The site on cystatin cpi-1 from Brugia malayi poses a mixed chemical problem. Its strands and loops expose hydrophobic side chains, while the adjacent helix is rich in glutamate, so a nanobody must cover nonpolar surface without burying charges unpaired. Every structure and binding effect described here is computed, not measured.

Target sequence: REIRLSRATYNEDDEEIQEVAEKAMEQVNDQTRYRNLYKLVRVISAQTQVVAGIKYYLTILAAPTTCRKGAVGMNPMKCTIDSSKPTKQFKIEVWSAPWQNTFKVTLT

Starting nanobody: EVQLVESGGGLVQPGGSLRLSCAASGFTVSKYYMGWFRQAPGQEREFVALISPRGNSADYSDSARGRFTISRDNAKNTVYLQMNSLKPEDTGVYFCAAIEPAGIDIGRSRVYWGQGTQVTVSS

The predicted pose of the binder on its target:
């Protein structure tokens, strides 16, 4: 099978890219071992590729919040960024195939 | 409200060609990934082709690659599937779809389906 590697560069402020990056943060948090929940700050770069679905190659900036992962009664929507702590950069791949209920994030 | 209407299906002999059209109303196709899917009797709906919003990237199922071409004309709000070298196994109902790859905080990715057009390849 031939692998298709052509990619489209997107403006990081694009609504599609912002929505994908925001959605991806749940899995980024699930796949990392930091104590605090991280929130998206911004997308640094984005590329997409159509490969039996839509594959995204994102470099994102995220910041820790004041919320601890797994805290009882914690509402992720109410967590605020802890400006006293450094941001972190993540490189991720996202594969979206909604017709088969696939939205998969891979940290690279 | 999204409406996708496929046309161009019909009966064709093996080796023949058909061109499917998908006209959209209620939204602008240029914002969406657009795809073609098909469903044979007794089978699940399967992926055939997908094209990016600007038309600069496309991919196909293994069975379609080399025979089918997806294209879009954003000025006409329309998506096409050119099907060449048709085989009996290509028989099925062909659906156009508009794909939202991500949702809002509580939503999920969405697929907006057309009603379908029948393609029959009969030996």
């Amino acid at each position: 099978r031939e692998i298709r590697l052509s990619r489209a560069t997107y403006n990081e402020d694009d609504e599609e890219i912002q929505e994908v990056a925001e959605k991806a943060m749940e899995q980024v948090n699930d796949q990392t071992r930091y104590r605090n929940l991280y929130k998206l700050v911004r997308v640094i770069s984005a590329q997409t590729q159509v490969v039996a679905g839509i594959k995204y190659y994102l470099t994102i900036l995220a910041a820790p919040t004041t919320c601890r992962k797994g805290a009882v009664g914690m509402n992720p929507m109410k967590c605020t960024i802890d400006s006293s702590k450094p941001t972190k950069q993540f490189k991720i791949e996202v594969w979206s195939a909604p017709w088969q209920n696939t939205f998969k994030v891979t940290l690279t | 409200e999204v409406q996708l209407v496929e046309s161009g299906g019909g009966l064709v002999q093996p080796g023949g060609s058909l061109r499917l059209s998908c006209a959209a109303s209620g939204f602008t196709v240029s914002k969406y990934y657009m795809g073609w899917f098909r469903q044979a009797p007794g089978q699940e709906r399967e992926f055939v082709a997908l094209i990016s919003p600007r038309g600069n990237s496309a991919d196909y199922s293994d069975s379609a690659r080399g025979r089918f071409t997806i294209s879009r004309d954003n000025a006409k709000n329309t998506v096409y599937l050119q099907m060449n070298s048709l085989k009996p196994e290509d028989t099925g109902v062909y659906f156009c779809a508009a794909i939202e790859p991500a949702g809002i905080d509580i939503g999920r990715s969405r697929v907006y389906w057309g009603q379908g057009t029948q393609v029959t390849v009969s030996s």

Numbering runs sequentially along each chain, not by an antibody scheme. All mutations are in the binder, and each mutant is built from the parent, the best design so far.

## Mutant 1: S57I

Ser57 in CDR2 rests against target Val50 and hydrogen-bonds to its backbone. Versus the parent, S57I is predicted to bind about equally well and is not kept. Isoleucine loses the hydrogen bond but reaches target Ser6, Arg7 and Ala8, plausibly an even trade.

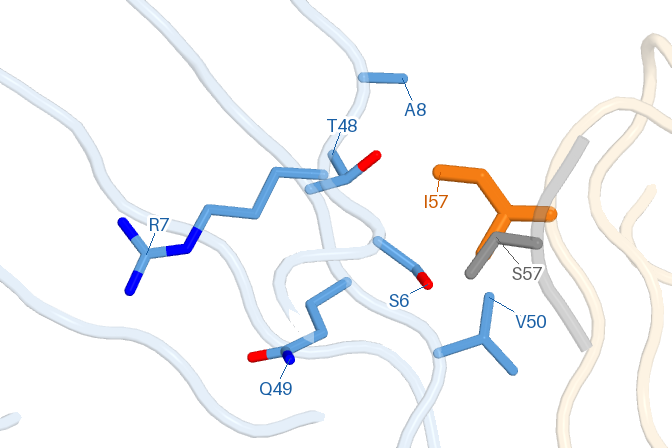
S57I, with the old side chain gray, the new one orange, and target residues including Ser6, Arg7, Ala8 and Val50 blue. In every panel, a dashed line is a polar contact in that particular model; only those that persist from model to model count as bonds in the text.

## Mutant 2: E100R/D105G

In CDR3, Glu100 grazes target Pro98, and Asp105 has no stable partner. Against the target, E100R/D105G makes for a better predicted binder and becomes the parent. Arg100 forms salt bridges with target Glu15 and Glu19. Both mutations remove negative charge from a loop facing an acidic helix, so either may contribute.

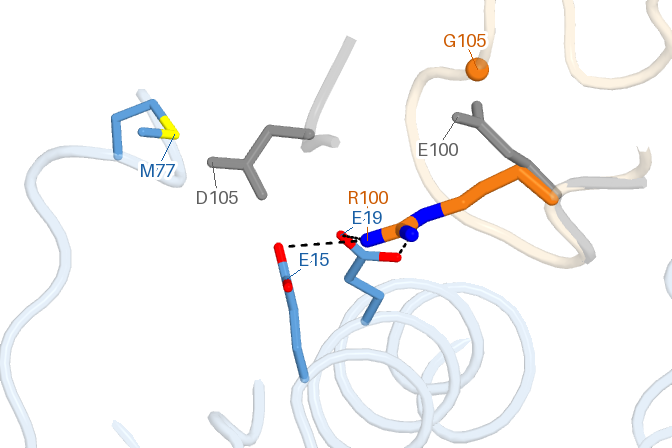
E100R/D105G with target Glu15, Glu19 and Met77.

## Mutant 3: I106G

Ile106 in CDR3 makes no lasting target contact. I106G appears to improve modelled binding and is carried forward. The backbones of binder Gly105 and Gly106 now hydrogen-bond to target Glu22, and binder Lys31 replaces Arg100 as the partner of target Glu15. Glycine probably lets the loop turn its amides toward the helix.

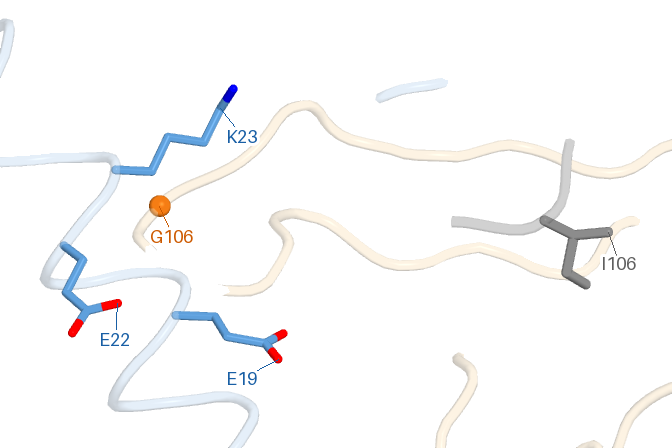
I106G, with the old binder laid onto the new pose, and target Glu19, Glu22 and Lys23.

## Mutant 4: I104P

Ile104 in CDR3 only skims target Glu19 and Glu22. I104P is predicted to bind about as well as the parent, which stays. Proline is just as peripheral, suggesting that this side chain contributes little directly.

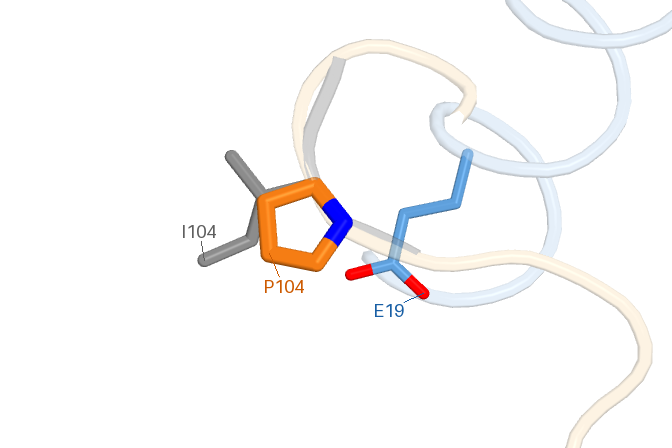
I104P with target Glu19.

## Mutant 5: S57L/G105D

Ser57 bonds to the backbone of target Val50, and the binder's Gly105 backbone to target Glu22. S57L/G105D makes for a slightly worse predicted binder and is dropped. Leucine spreads across target Ser6, Arg7, Ala8 and Val50, but the CDR3 bonds to Glu22 disappear. Restoring a carboxylate near the acidic helix may be the cost.

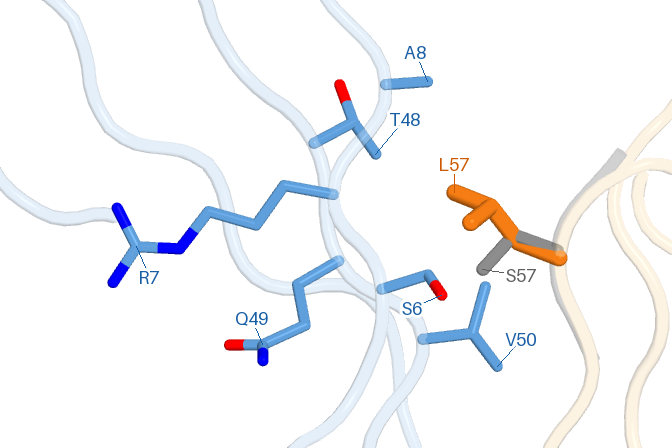
S57L with target Ser6 to Ala8 and Thr48 to Val50.

## Mutant 6: G103R/G105D

Gly103 in CDR3 lightly touches target Glu19, while binder Gly105 bonds to target Glu22. G103R/G105D appears to impair computed binding and is discarded. The pose shifts, Arg103 merely brushes target Lys23, and the hydrogen bonds to target Glu22 and Val50 are lost. Replacing both glycines probably disturbs the loop's shape.

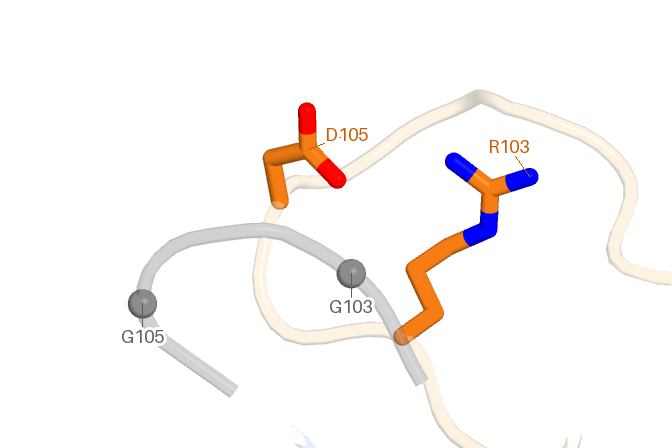
G103R/G105D, with the old binder laid onto the new pose and no target residue near enough to draw.

## Mutant 7: A102V/G103R

Ala102 in CDR3 sits against target Glu19, Val20 and Lys23, with binder Gly103 at the edge of Glu19. Versus the parent, A102V/G103R is predicted to bind worse and is not kept. Valine reaches nothing new, arginine finds no stable partner, and binder Gly105 releases target Glu22. Bulk at either position may hinder the loop's fit.

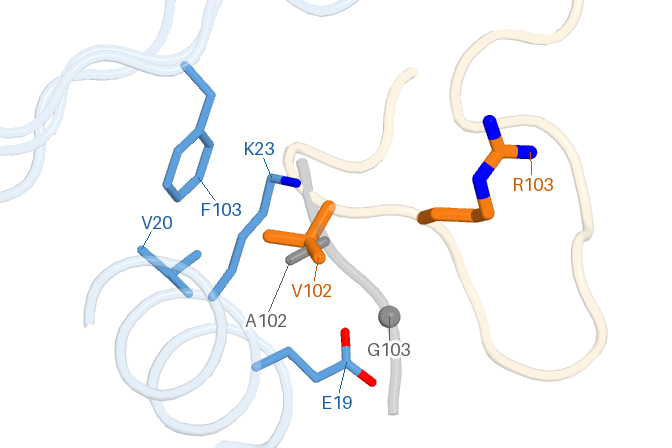
A102V/G103R with target Glu19, Val20, Lys23 and Phe103.

## Mutant 8: A58M/S109I

Ala58 in CDR2 grazes target Leu5 and Val50, and Ser109 in CDR3 leans on target Pro98. A58M/S109I makes for a worse modelled binder, so the parent stands. Met58 adds no contact. Ile109 extends to target Lys23 and Phe103, but the backbone bonds to target Glu22 vanish, so the added packing may displace the loop.

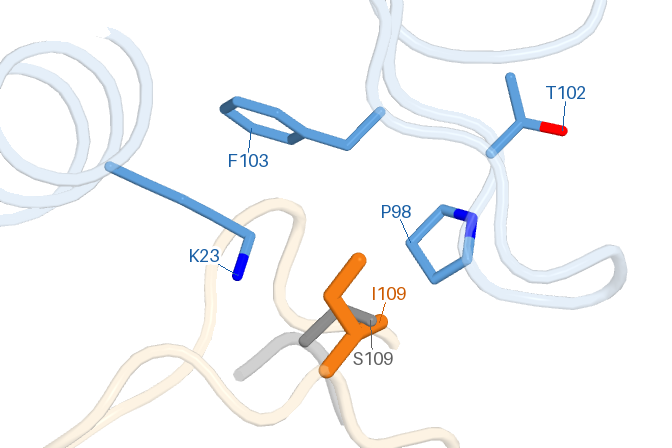
S109I with target Lys23, Pro98, Thr102 and Phe103.

## Mutant 9: Y33L/G103N

Tyr33 in CDR1 hydrogen-bonds to target Glu16 and covers target Val50 and Ile54, while binder Gly103 skims target Glu19. Y33L/G103N appears to impair predicted binding severely and is dropped. Leucine keeps the hydrophobic partners but loses Glu16, Asn103 stays marginal, and the pose shifts. The missing tyrosine anchor is a likely cause, though it is not isolated.

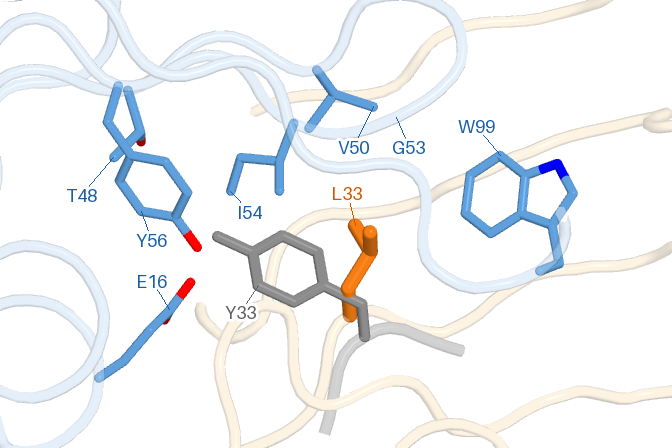
Y33L with target residues including Glu16, Val50 and Ile54.

## Mutant 10: R54K/V111M

Arg54 in CDR2 just reaches target Asp14, and Val111 in CDR3 contacts target Pro98. R54K/V111M is expected to bind about as well as the parent and is not adopted. Lys54 has no stable partner, while Met111 adds target Trp99. The bonds to target Glu22 are lost, so they seem dispensable when other contacts compensate.

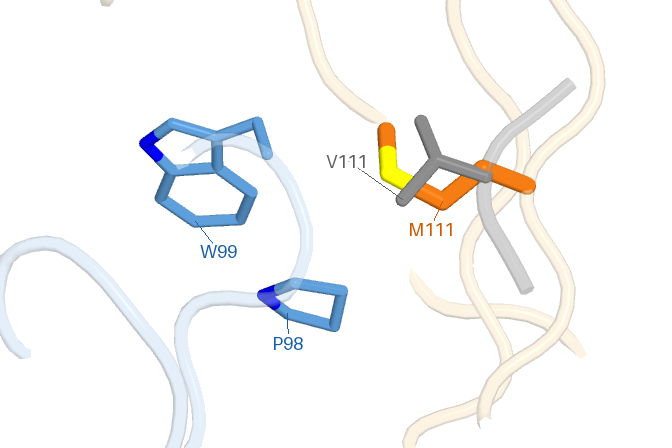
V111M with target Pro98 and Trp99.

## Mutant 11: S57F/P101I

Ser57 bonds to target Val50, and Pro101 in CDR3 lies loosely over a patch including target Val20, Ile54, Tyr56 and Phe103. S57F/P101I makes for a far worse predicted binder and is discarded. Phe57 trades the hydrogen bond for contact with target Arg4 to Ser6. Ile101 meets target Val20, Ile54 and Pro98, but its neighbours Arg100 and Ala102 lose target Glu19. Either replacement may be too large.

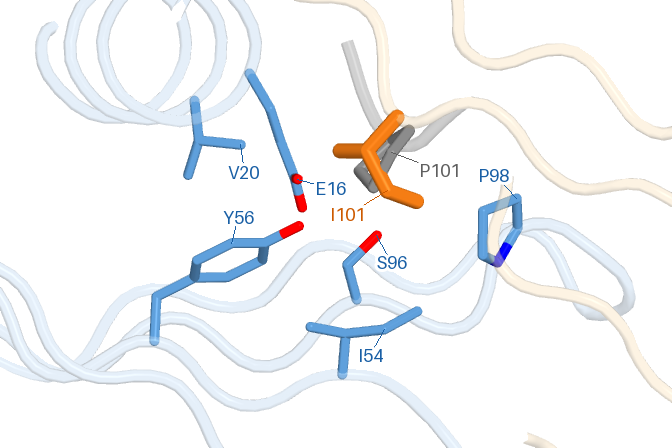
P101I with target residues including Val20, Ile54, Tyr56 and Pro98.

## Mutant 12: S57L/I104P

Ser57 holds the backbone of target Val50, and binder Ile104 brushes target Glu19 and Glu22. S57L/I104P appears to improve computed binding slightly and becomes the parent. Leu57 contacts target Ser6, Arg7, Ala8, Gln49 and Val50, while Pro104 remains peripheral. Since I104P alone is neutral, leucine's broader packing probably supplies the gain.

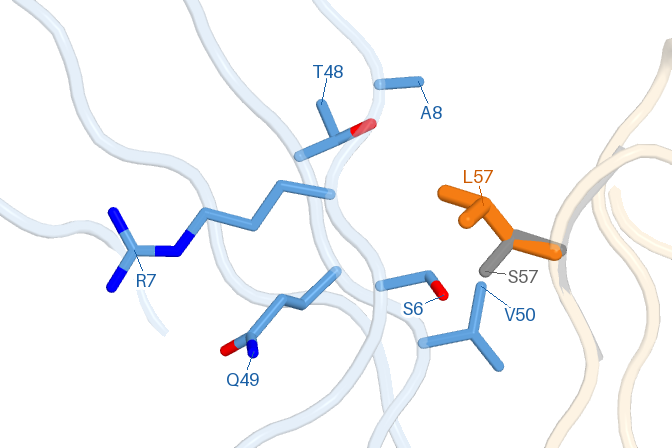
S57L with target Ser6 to Ala8 and Thr48 to Val50.

## Mutant 13: G103R/G106Y

Gly103 grazes target Glu19, and the binder's Gly106 backbone bonds to target Glu22. Versus the parent, G103R/G106Y probably binds worse in the prediction and is not kept. Arg103 gains a salt bridge to Glu19, but Tyr106 makes no lasting contact. The new ion pair may not repay the loss of glycine's backbone freedom.

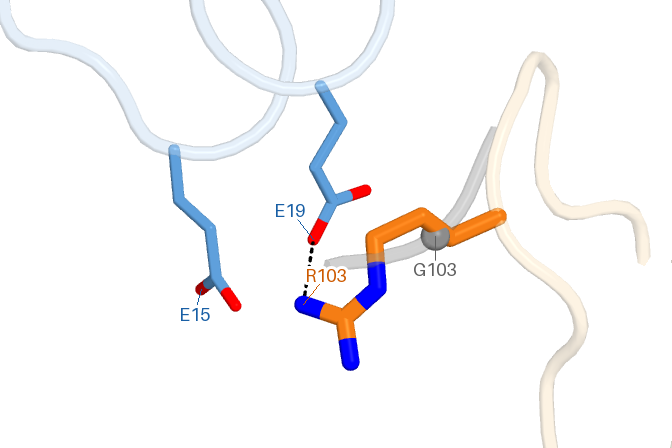
G103R with target Glu15 and Glu19.

## Mutant 14: Y33W/L57S

Tyr33 engages target Glu16, Val50 and Ile54, and binder Leu57 spans target Ser6 to Ala8, Gln49 and Val50. Y33W/L57S makes for a worse modelled binder and is dropped. Tryptophan retains tyrosine's partners and adds target Thr48, but Ser57 does not recover its hydrogen bond, and binder Asp59 loses its bond to the backbone of target Ala52. The larger ring may displace CDR2, compounding the loss of leucine.

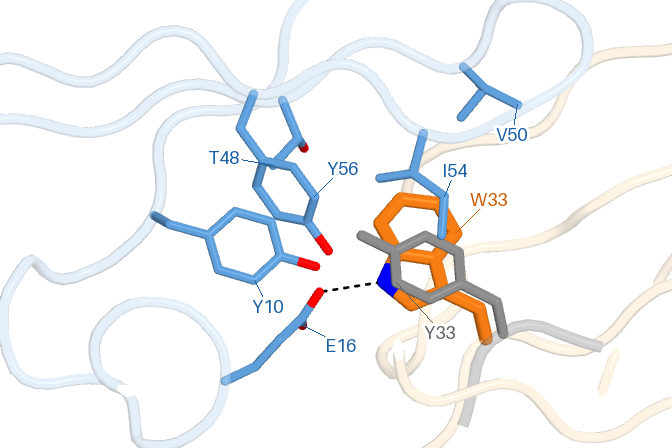
Y33W with target residues including Glu16, Thr48, Val50 and Ile54.

## Mutant 15: A58L/G105N

Ala58 lightly touches target Val50, and binder Gly105 bonds to target Glu22. A58L/G105N appears to leave predicted binding essentially unchanged, and the parent stays. Leu58 meets target Arg4 through packing and a backbone hydrogen bond, while Asn105 exchanges Glu22 for target Met77. Gains and losses plausibly cancel.

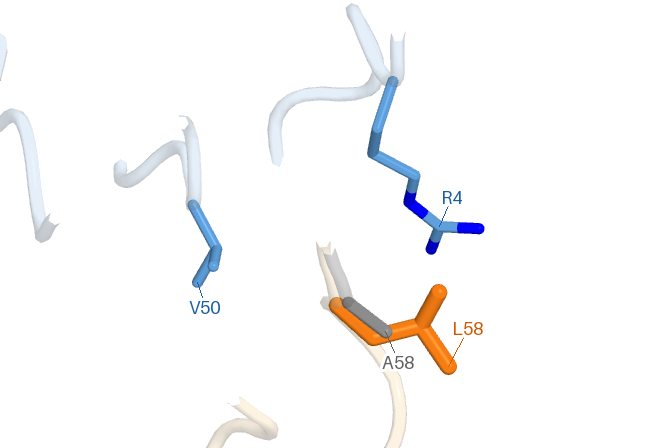
A58L with target Arg4 and Val50.

## Mutant 16: P101V/S109P

In the current parent, Pro101 rests on target Ile54, Tyr56 and Ser96, and binder Ser109 on target Pro98. P101V/S109P is predicted to bind slightly better and is carried forward. Val101 adds target Val20 and Phe103, while Pro109 keeps Pro98. Valine may fill the hydrophobic patch more fully and proline may stiffen the loop, but their effects are not separated.

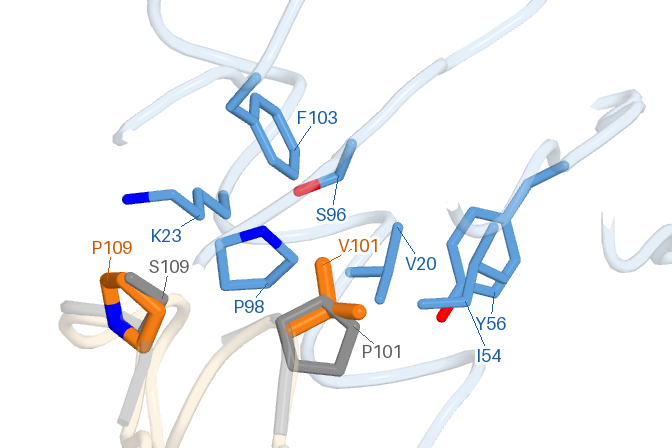
P101V/S109P with target residues including Val20, Ile54, Tyr56, Pro98 and Phe103.

## Mutant 17: L57M/P104H

Leu57 now lies against target Gln49 and Val50, and binder Pro104 skims target Glu19 and Glu22. L57M/P104H makes for a worse computed binder and is discarded. Met57 adds target Ala8 and Thr48, and His104 hydrogen-bonds to Glu19, while binder Asp59 loses a salt bridge to target Arg1. These contacts do not clearly explain the decline.

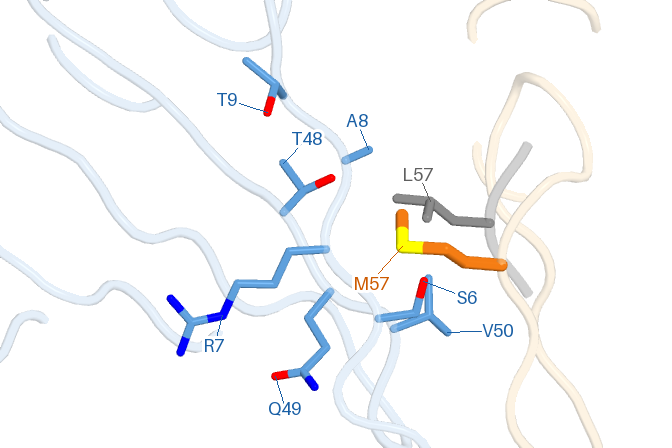
L57M with target Ser6 to Thr9 and Thr48 to Val50.

## Mutant 18: G107L

Gly107 in CDR3 makes glancing contact with target Lys23. G107L appears to impair modelled binding slightly and is not kept. Leucine finds no stable partner, and binder Val101 loses target Ile54, suggesting a small distortion of the loop.

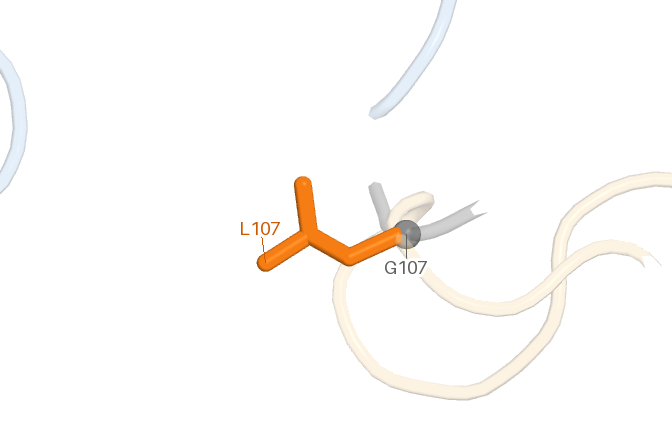
G107L, with no target residue near enough to draw.

## The best design

The best design carries S57L/E100R/P101V/I104P/D105G/I106G/S109P and is predicted to bind far better than the starting nanobody, with a confidently modelled interface.

Final sequence: EVQLVESGGGLVQPGGSLRLSCAASGFTVSKYYMGWFRQAPGQEREFVALISPRGNLADYSDSARGRFTISRDNAKNTVYLQMNSLKPEDTGVYFCAAIRVAGPGGGRPRVYWGQGTQVTVSS

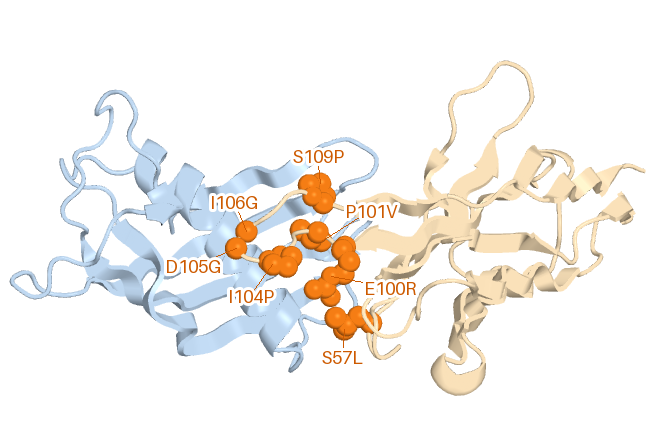
The whole final complex, with the target pale blue, the binder pale orange, and side chains that differ from the start as orange spheres.

## What the target favors

The predictions favor a retained hydrophobic core. Binder Phe47, Leu50 and Asp59 cover the target segment from Val50 to Ile54, and binder Phe37, Ile99, Val111 and Trp113 surround target Pro98 and Trp99. Binder Tyr33 links nonpolar packing to a hydrogen bond with target Glu16. Moderate aliphatic side chains, leucine at binder position 57 and valine at 101, accompany small further gains.

Along the acidic helix, the predictions favor positive charge and a compact loop. Binder Lys31 and Arg100 pair with target Glu15 and Glu19, binder Ala102 fits close to the helix, and glycines at binder positions 105 and 106 offer their backbone to target Glu22.

They disfavor acidic side chains in this part of CDR3, replacement of Tyr33, and bulk at binder positions 102, 103, 106 and 107, although most of that evidence comes from paired mutations. A larger side chain that gains local contacts often does so at the expense of others, with no predicted benefit.